Tuning a minibinder against a GntR-type helix-turn-helix protein

The target is a protein with a GntR-type helix-turn-helix domain, a fold that many bacterial transcription regulators use to bind DNA.

Target sequence: MWIPIQINENSAAPLYHQIESQLRSLIVSGQIAEGTLLPSIREFAGALNCSVITVRRVYQDLEAEGLLRTRQGTGTFVAKVGADERDEYRTAVVKEALEKAVDTGKSMQYGAEELKQLFLQVMQQKYNSNPDKEGTDE

Starting binder, 64 residues long: SYSEEEIVAIMRYLLNYYFPEEDGTEYTDEEVRAFIRELRAYPPKLDPYELIRRLRAIYEALVQ

Predicted starting complex, target first:
């Protein structure tokens, strides 16, 4: 399937939410461009091996968020998002994830400095896995 | 107490009520059965207030 969505059968997150969050991220990041016609709910359900209703819910939720638009007789496509609006949305998505991580750290009794150091460690691990052309940057 | 066929019929009514397609196409029995199998494989993490709201809407539609 040309849309890269991974379903985790063991996840606590509901199936529609797994699909929805991944599709939202692809749209917001620009990996699926404005104006792209998405598969019908039946085509997408077949490709994901999930129910048509699950896809319909995903499309309905993303339409309510302004990320998709449906035209009767034509189908569902990615809506136009202004550059500033896209940047604000991208920042909000990342900020929400960071807030959740901070809440988790607080619940595990991490202090602020401890969390900061853990975050930097995670960033180094995630961004340092395959550095391009070692040592070319100052 | 409900047969499999009765469950499918109730669920089809509910799905066409809550998740209507814009062109008015109704879900087939096979599509409804696939959704039921999906719910059994991926049980929803319960939001009891949303579940109660949806069940009330079904009841009201059934009693007209």
């Amino acid at each position: 399937m040309w849309i890269p969505i991974q379903i985790n059968e063991n996840s606590a997150a509901p199936l529609y939410h797994q699909i929805e969050s991944q599709l939202r991220s692809l749209i917001v990041s620009g990996q699926i461009a404005e104006g792209t016609l998405l598969p019908s709910i039946r085509e997408f359900a077949g490709a994901l091996n999930c129910s048509v209703i699950t896809v319909r819910r995903v499309y309905q939720d993303l339409e309510a968020e302004g990320l998709l638009r449906t035209r009767q007789g034509t189908g569902t496509f990615v809506a136009k998002v202004g550059a500033d609006e896209r940047d604000e949305y991208r920042t909000a998505v990342v900020k929400e994830a960071l807030e959740k991580a901070v809440d988790t750290g607080k619940s595990m009794q991490y202090g602020a400095e401890e969390l900061k150091q853990l975050f930097l460690q995670v960033m180094q691990q995630k961004y340092n896995s395959n550095p391009d052309k070692e040592g070319t940057d100052e | 107490s409900y047969s499999e066929e009765e469950i499918v019929a109730i669920m089809r009514y509910l799905l066409n009520y809550y998740f209507p397609e814009e062109d008015g196409t109704e879900y087939t029995d096979e599509e409804v059965r696939a959704f039921i199998r999906e719910l059994r494989a991926y049980p929803p993490k319960l939001d009891p207030y949303e579940l109660i709201r949806r069940l009330r809407a079904i009841y009201e539609a059934l009693v007209q």

The site lies mostly on the target's helices. It includes nonpolar L15, I41, V52 and I53, polar S51, T54 and Q60, and positively charged R42, R56 and R57. The starting binder meets it with its first two helices and neighboring loops. All structures and binding outcomes here are computed, and none has been measured. Each step mutates the incumbent, the best design so far, and is judged against it.

What happens with F35A? The binder's F35, in helix 2, rests against target S51 and I53. The variant is far inferior by the score, so the starting design stays. No reliable bound arrangement emerges, perhaps because alanine's methyl group cannot fill the space the ring leaves.

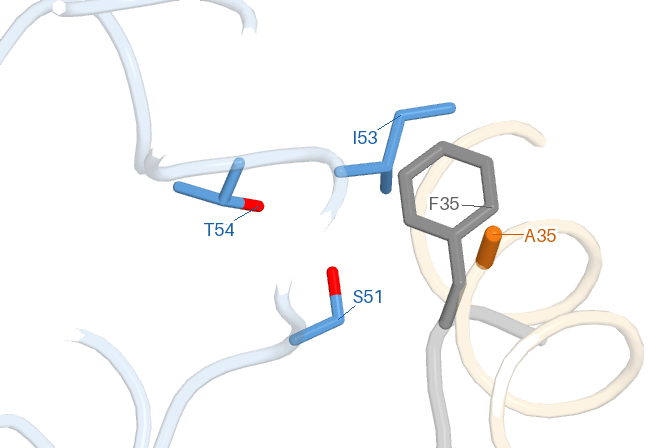
F35A beside target S51, I53 and T54, with the old side chain in gray, the new one in orange and target residues in blue. Throughout, dashed lines are the polar contacts of just the one model drawn; the text counts only contacts that most of the models share.

How do the loop mutations Y42I and L46D fare together? Binder Y42 lies against target I7, E9 and L15, while L46 has no consistent partner. The modelled interface improves, and both are carried forward. Neither new residue keeps steady contact with the target, but the binder shifts. Its T25 and the backbone of its E26 gain hydrogen bonds to target R42, and its E22 moves away from the like-charged target E63. The benefit may come from this repositioning, though neither mutation can be credited alone.

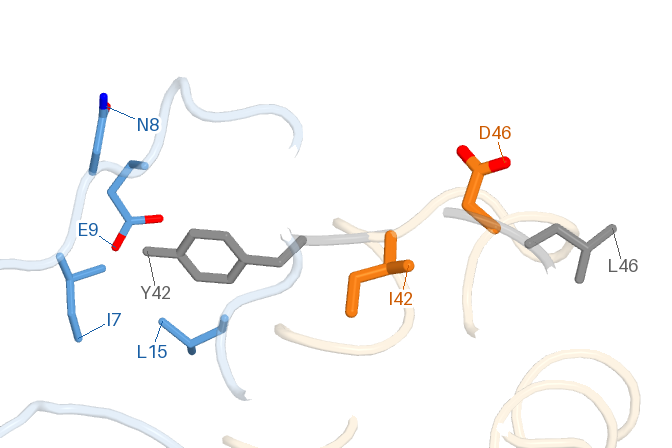
Y42I and L46D, shown with target I7, N8, E9 and L15.

What about F19P, Y27E and R37E? Binder F19 now touches target I53 and R56, Y27 covers target V52 and I53, and R37 only grazes target N49. This combination is predicted to weaken binding greatly and is dropped. The variant cannot be placed with confidence. Losing two aromatic rings around target I53 is a plausible cause, and proline could also distort the loop.

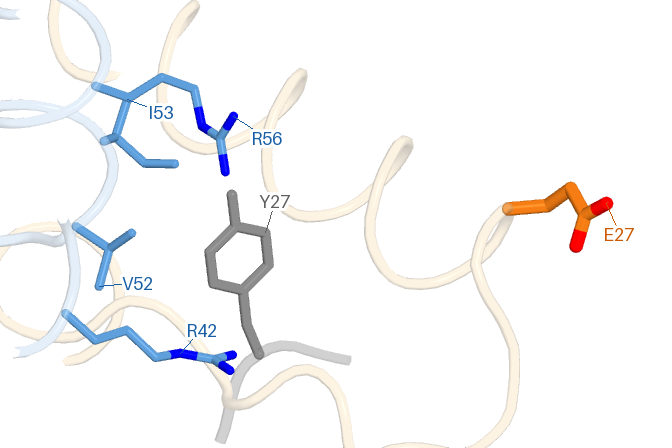
Y27E overlaid on the incumbent's pose, with target R42, V52, I53 and R56.

What does E21W do? The binder's loop residue E21 leans on target R42 and forms a salt bridge with R56. The tryptophan version is superior by the score and becomes the incumbent. W21 lies against target I41, R42 and V52, which suggests that covering nonpolar surface, including the carbon stem of an arginine, is worth more here than pairing charges.

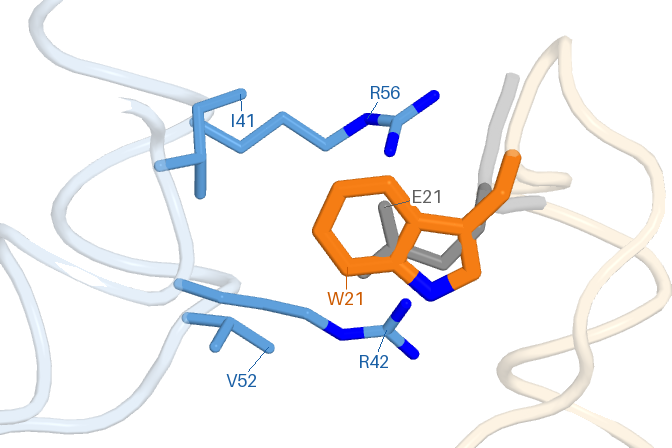
E21W among target I41, R42, V52 and R56.

Where do F19Y, A34S and D47E lead? Binder F19 contacts target I53 and R56, A34 in helix 2 sits against target S51, and loop residue D47 pairs with target R57. Together they are predicted to strengthen binding, and all three are kept. S34 and E47 retain their predecessors' contacts. Y19 does too, while adding a backbone hydrogen bond to target R56 and reaching Q60, which it both touches and hydrogen-bonds. Tyrosine's hydroxyl is an appealing explanation, but this step does not isolate it.

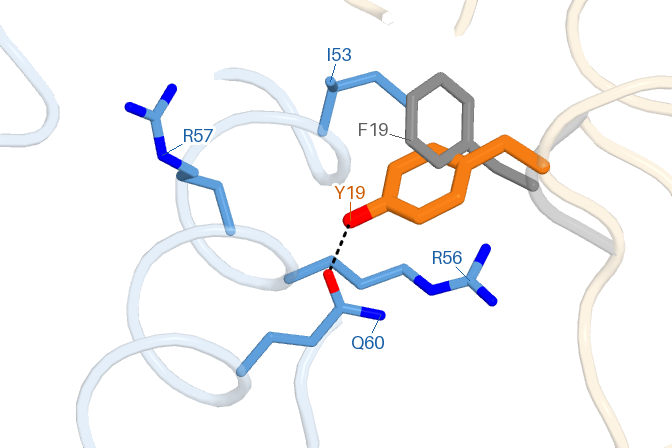
F19Y with target I53, R56, R57 and Q60.

How does the binder respond to Y19D, F35W and P48M? Its Y19 spans target I53, R56 and Q60, F35 rests on I53, and loop residue P48 brushes target Y16 and R57. The modelled interface deteriorates, and the incumbent stays. D19 forms salt bridges with target R56 and R57 but leaves I53 and Q60, while binder E47 loses its own bridge to R57. W35 touches target S51 and I53, and M48 hardly reaches Y16. The new charge pairs may not repay the lost ring, although the other two mutations could share the blame.

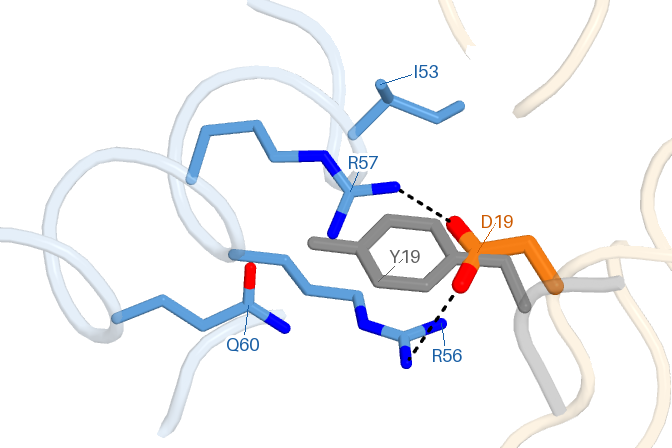
Y19D with target I53, R56, R57 and Q60.

What comes of Y19L, W21E and S34A? Binder Y19 engages target I53, R56 and Q60, W21 covers I41, R42, V52 and R56, and S34 touches S51. By the score, the result is much inferior, and it is discarded. L19 keeps only target I53, E21 touches and pairs with R42 alone, and A34 stays against S51. The binder's loop covers much less of the target, which probably accounts for the decline.

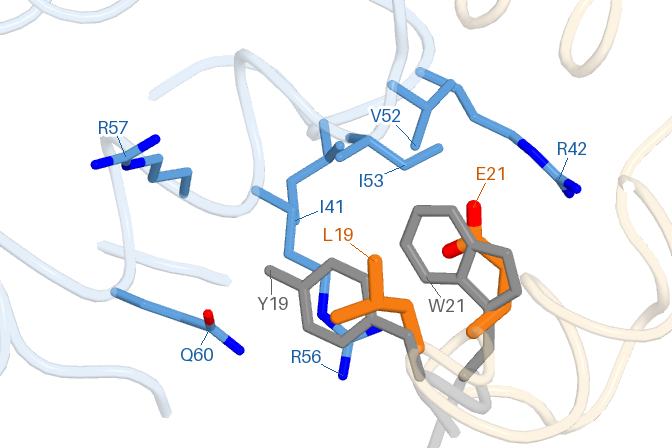
W21E and Y19L, shown with target I41, R42, V52, I53, R56, R57 and Q60.

What is the effect of E38D, which shortens a side chain by one carbon? From helix 2, binder E38 nestles against target L15 and S51 and hydrogen-bonds to S51, its backbone and T54. The modelled interface deteriorates sharply, so glutamate remains. D38 keeps those hydrogen bonds but loses the packing against L15 and S51, and binder Y49 loses a hydrogen bond to target Q60. Glutamate's extra length seems to let it pack and bond at once.

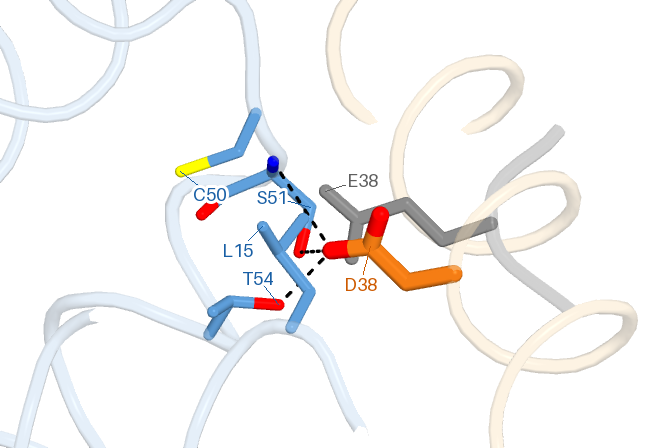
E38D beside target L15, C50, S51 and T54.

How does W21I compare? The binder's tryptophan spreads over target I41, R42, V52 and R56. The two designs are about level by the score, and W21 is retained. I21 makes only glancing contact with target I41, R42 and R56, while binder Y19 rearranges its hydrogen bonds. The contacts do not readily explain the tie, but it suggests that a large ring is not essential here.

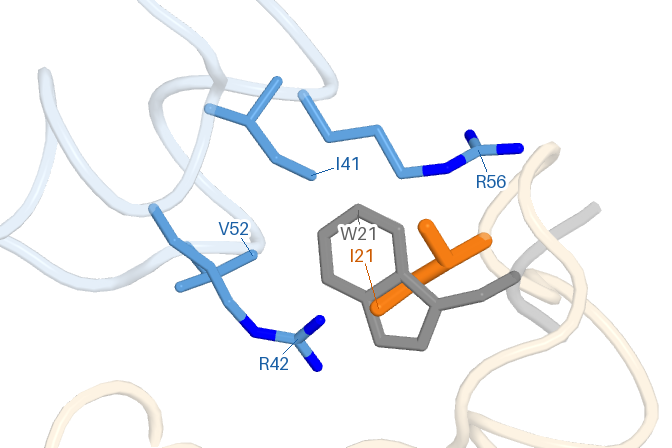
W21I among target I41, R42, V52 and R56.

And W21Y? This replaces the same tryptophan, with the same target partners, by another aromatic residue. Binding is predicted to weaken, leaving the incumbent in place. Y21 holds on to target I41 and R42 but not V52 or R56. Since isoleucine is tolerated with even less contact, size alone is an unlikely cause. Tyrosine's polar hydroxyl or its shape may suit the spot poorly.

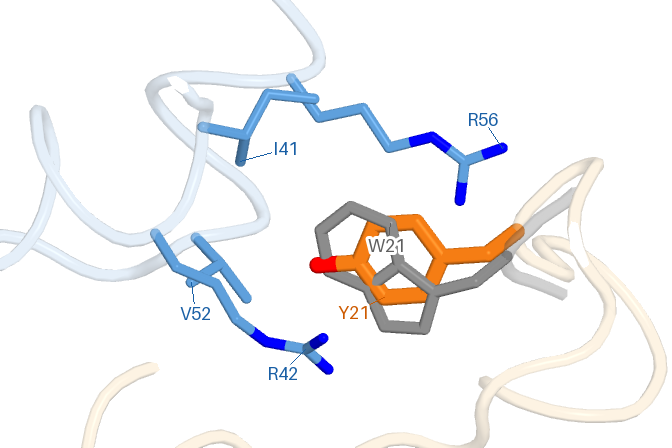
W21Y among target I41, R42, V52 and R56.

What does F35M bring? In the incumbent, the only target partner of binder F35 is I53. The mutation is predicted to weaken binding substantially and is not kept. M35 reaches target V52 and I53, yet binder L15 and Y19 both come away from I53, and Y19 loses its backbone hydrogen bond to R56. The rigid phenyl ring may help seat its neighbors in a way that flexible methionine cannot.

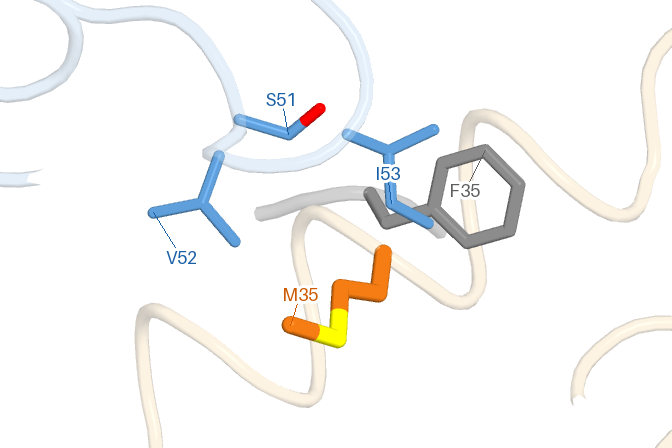
F35M beside target S51, V52 and I53.

What follows from W21E, T25S and E38G? Binder W21 covers target I41, R42, V52 and R56, loop residue T25 hydrogen-bonds to R42, and E38 engages target L15, S51 and T54. The variant is far inferior by the score and is set aside. With no trustworthy pose, its contacts cannot be read. Other changes at binder positions 21 and 38 have already proved costly, making those the likelier culprits, and glycine may also loosen helix 2.

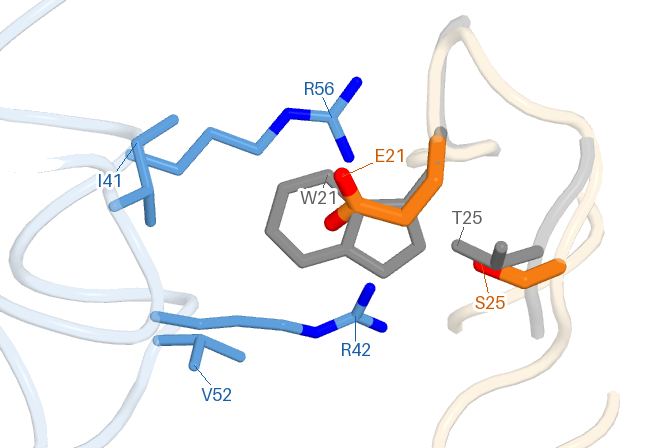
W21E and T25S overlaid on the incumbent's pose, with target I41, R42, V52 and R56.

How do T25N, F35H and P48V perform? Binder T25 bonds to target R42, F35 sits on I53, and P48 lightly touches target Y16 and R57. The modelled interface deteriorates severely, and none is adopted. Again the binder's position is uncertain. A polar histidine facing the target's nonpolar I53 is a reasonable suspect, but the three effects cannot be separated.

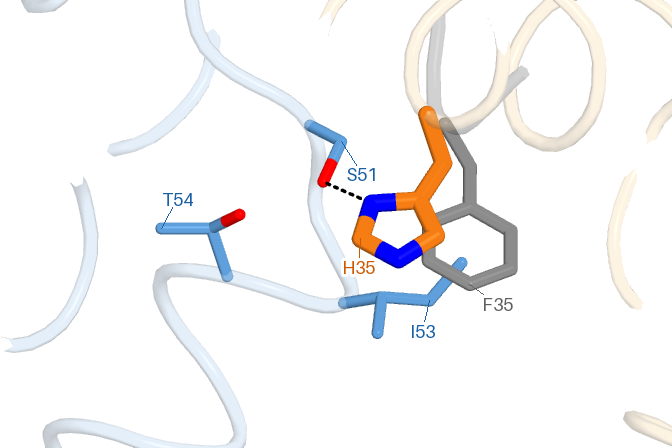
F35H beside target S51, I53 and T54.

What about Y49N? This binder loop tyrosine lies against target R57 and hydrogen-bonds to Q60. The variant is superior by the score and takes over as the incumbent. N49 keeps the contact with R57 and gives up the bond to Q60, so the contacts do not explain the gain. A smaller polar side chain may simply be easier to accommodate there.

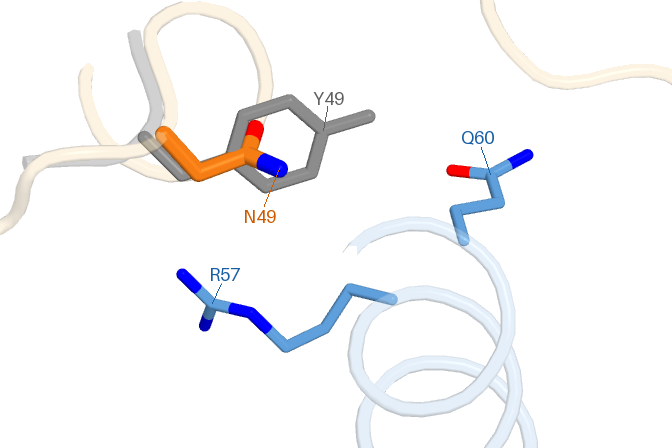
Y49N with target R57 and Q60.

What happens when F35L is paired with N49S? Binder F35 rests on target I53, and binder N49 on target R57. Binding is predicted to weaken markedly, so the incumbent stands. L35 touches target S51 and I53, S49 scarcely reaches R57, and binder Y19 loses its hydrogen bonds to R56 and Q60. The disturbance at Y19 resembles that seen with F35M and points toward position 35, though N49S may contribute.

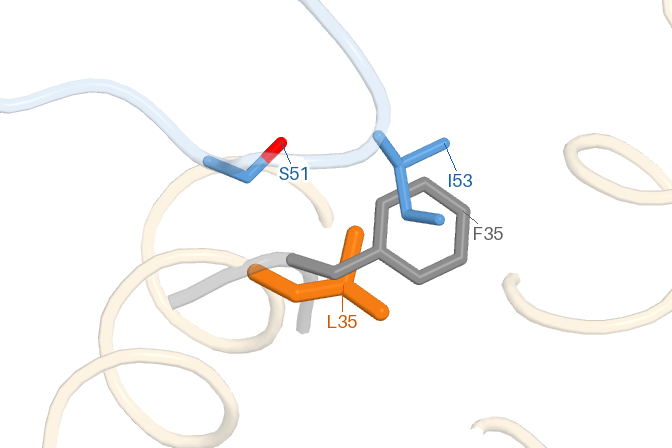
F35L beside target S51 and I53.

What is the effect of E47D? The binder's E47 forms a salt bridge with target R57. The modelled interface is about as good as before, and E47 stays. D47 preserves the bridge and also touches target Y16, so either acid appears to serve. This hints that the earlier gain from F19Y, A34S and D47E owes little to D47E.

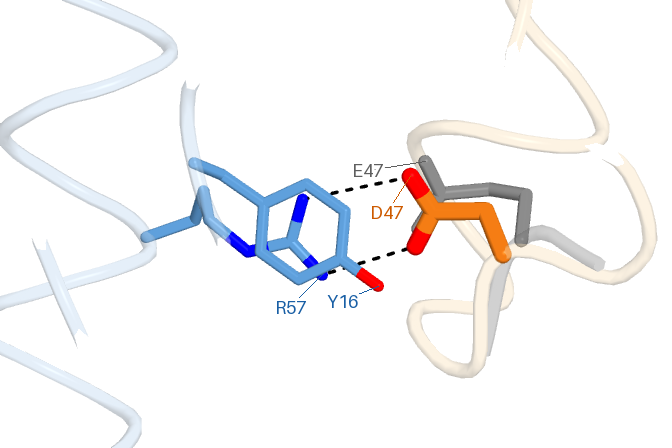
E47D with target Y16 and R57.

The best design overall is the incumbent produced by the Y49N step. It carries F19Y, E21W, A34S, Y42I, L46D, D47E and Y49N, is far superior to the start by the score, and has a confidently predicted interface.

Final sequence: SYSEEEIVAIMRYLLNYYYPWEDGTEYTDEEVRSFIRELRAIPPKDEPNELIRRLRAIYEALVQ

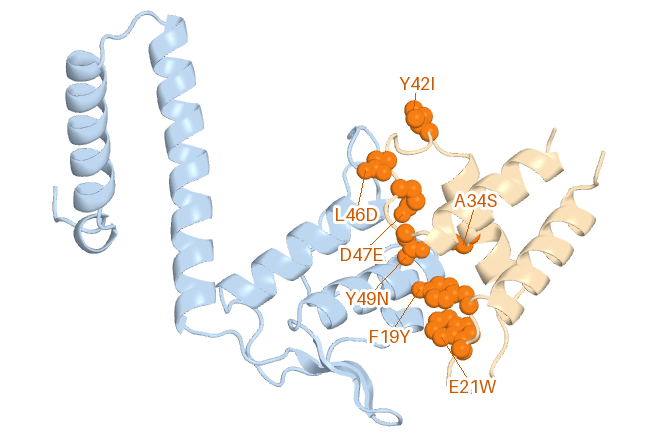
The whole final complex, with the target in pale blue, the binder in pale orange and side chains that differ from the start as orange spheres.

The predictions favor a binder that surrounds target I53 with nonpolar and aromatic side chains, here the binder's L15, Y19, Y27 and F35. Phenylalanine is preferred at position 35: alanine and methionine each do much worse alone, and tryptophan, histidine and leucine appear only in losing combinations. Nearby, binder position 38 favors glutamate, long enough to lie against target L15 while hydrogen-bonding to S51 and T54.

In the binder's loops, the favored pattern is a tyrosine at 19 reaching target Q60, a largely nonpolar tryptophan or isoleucine at 21, either acid at 47 facing target R57, and asparagine over tyrosine at 49. Binder T25, E31 and the backbone of E26 supply polar partners for target R42, though none is tested alone. The changes to avoid are replacing F35, shortening E38, and trading the loop's aromatic residues for acids. Despite the target's many arginines, every variant that makes that trade is predicted to bind more weakly.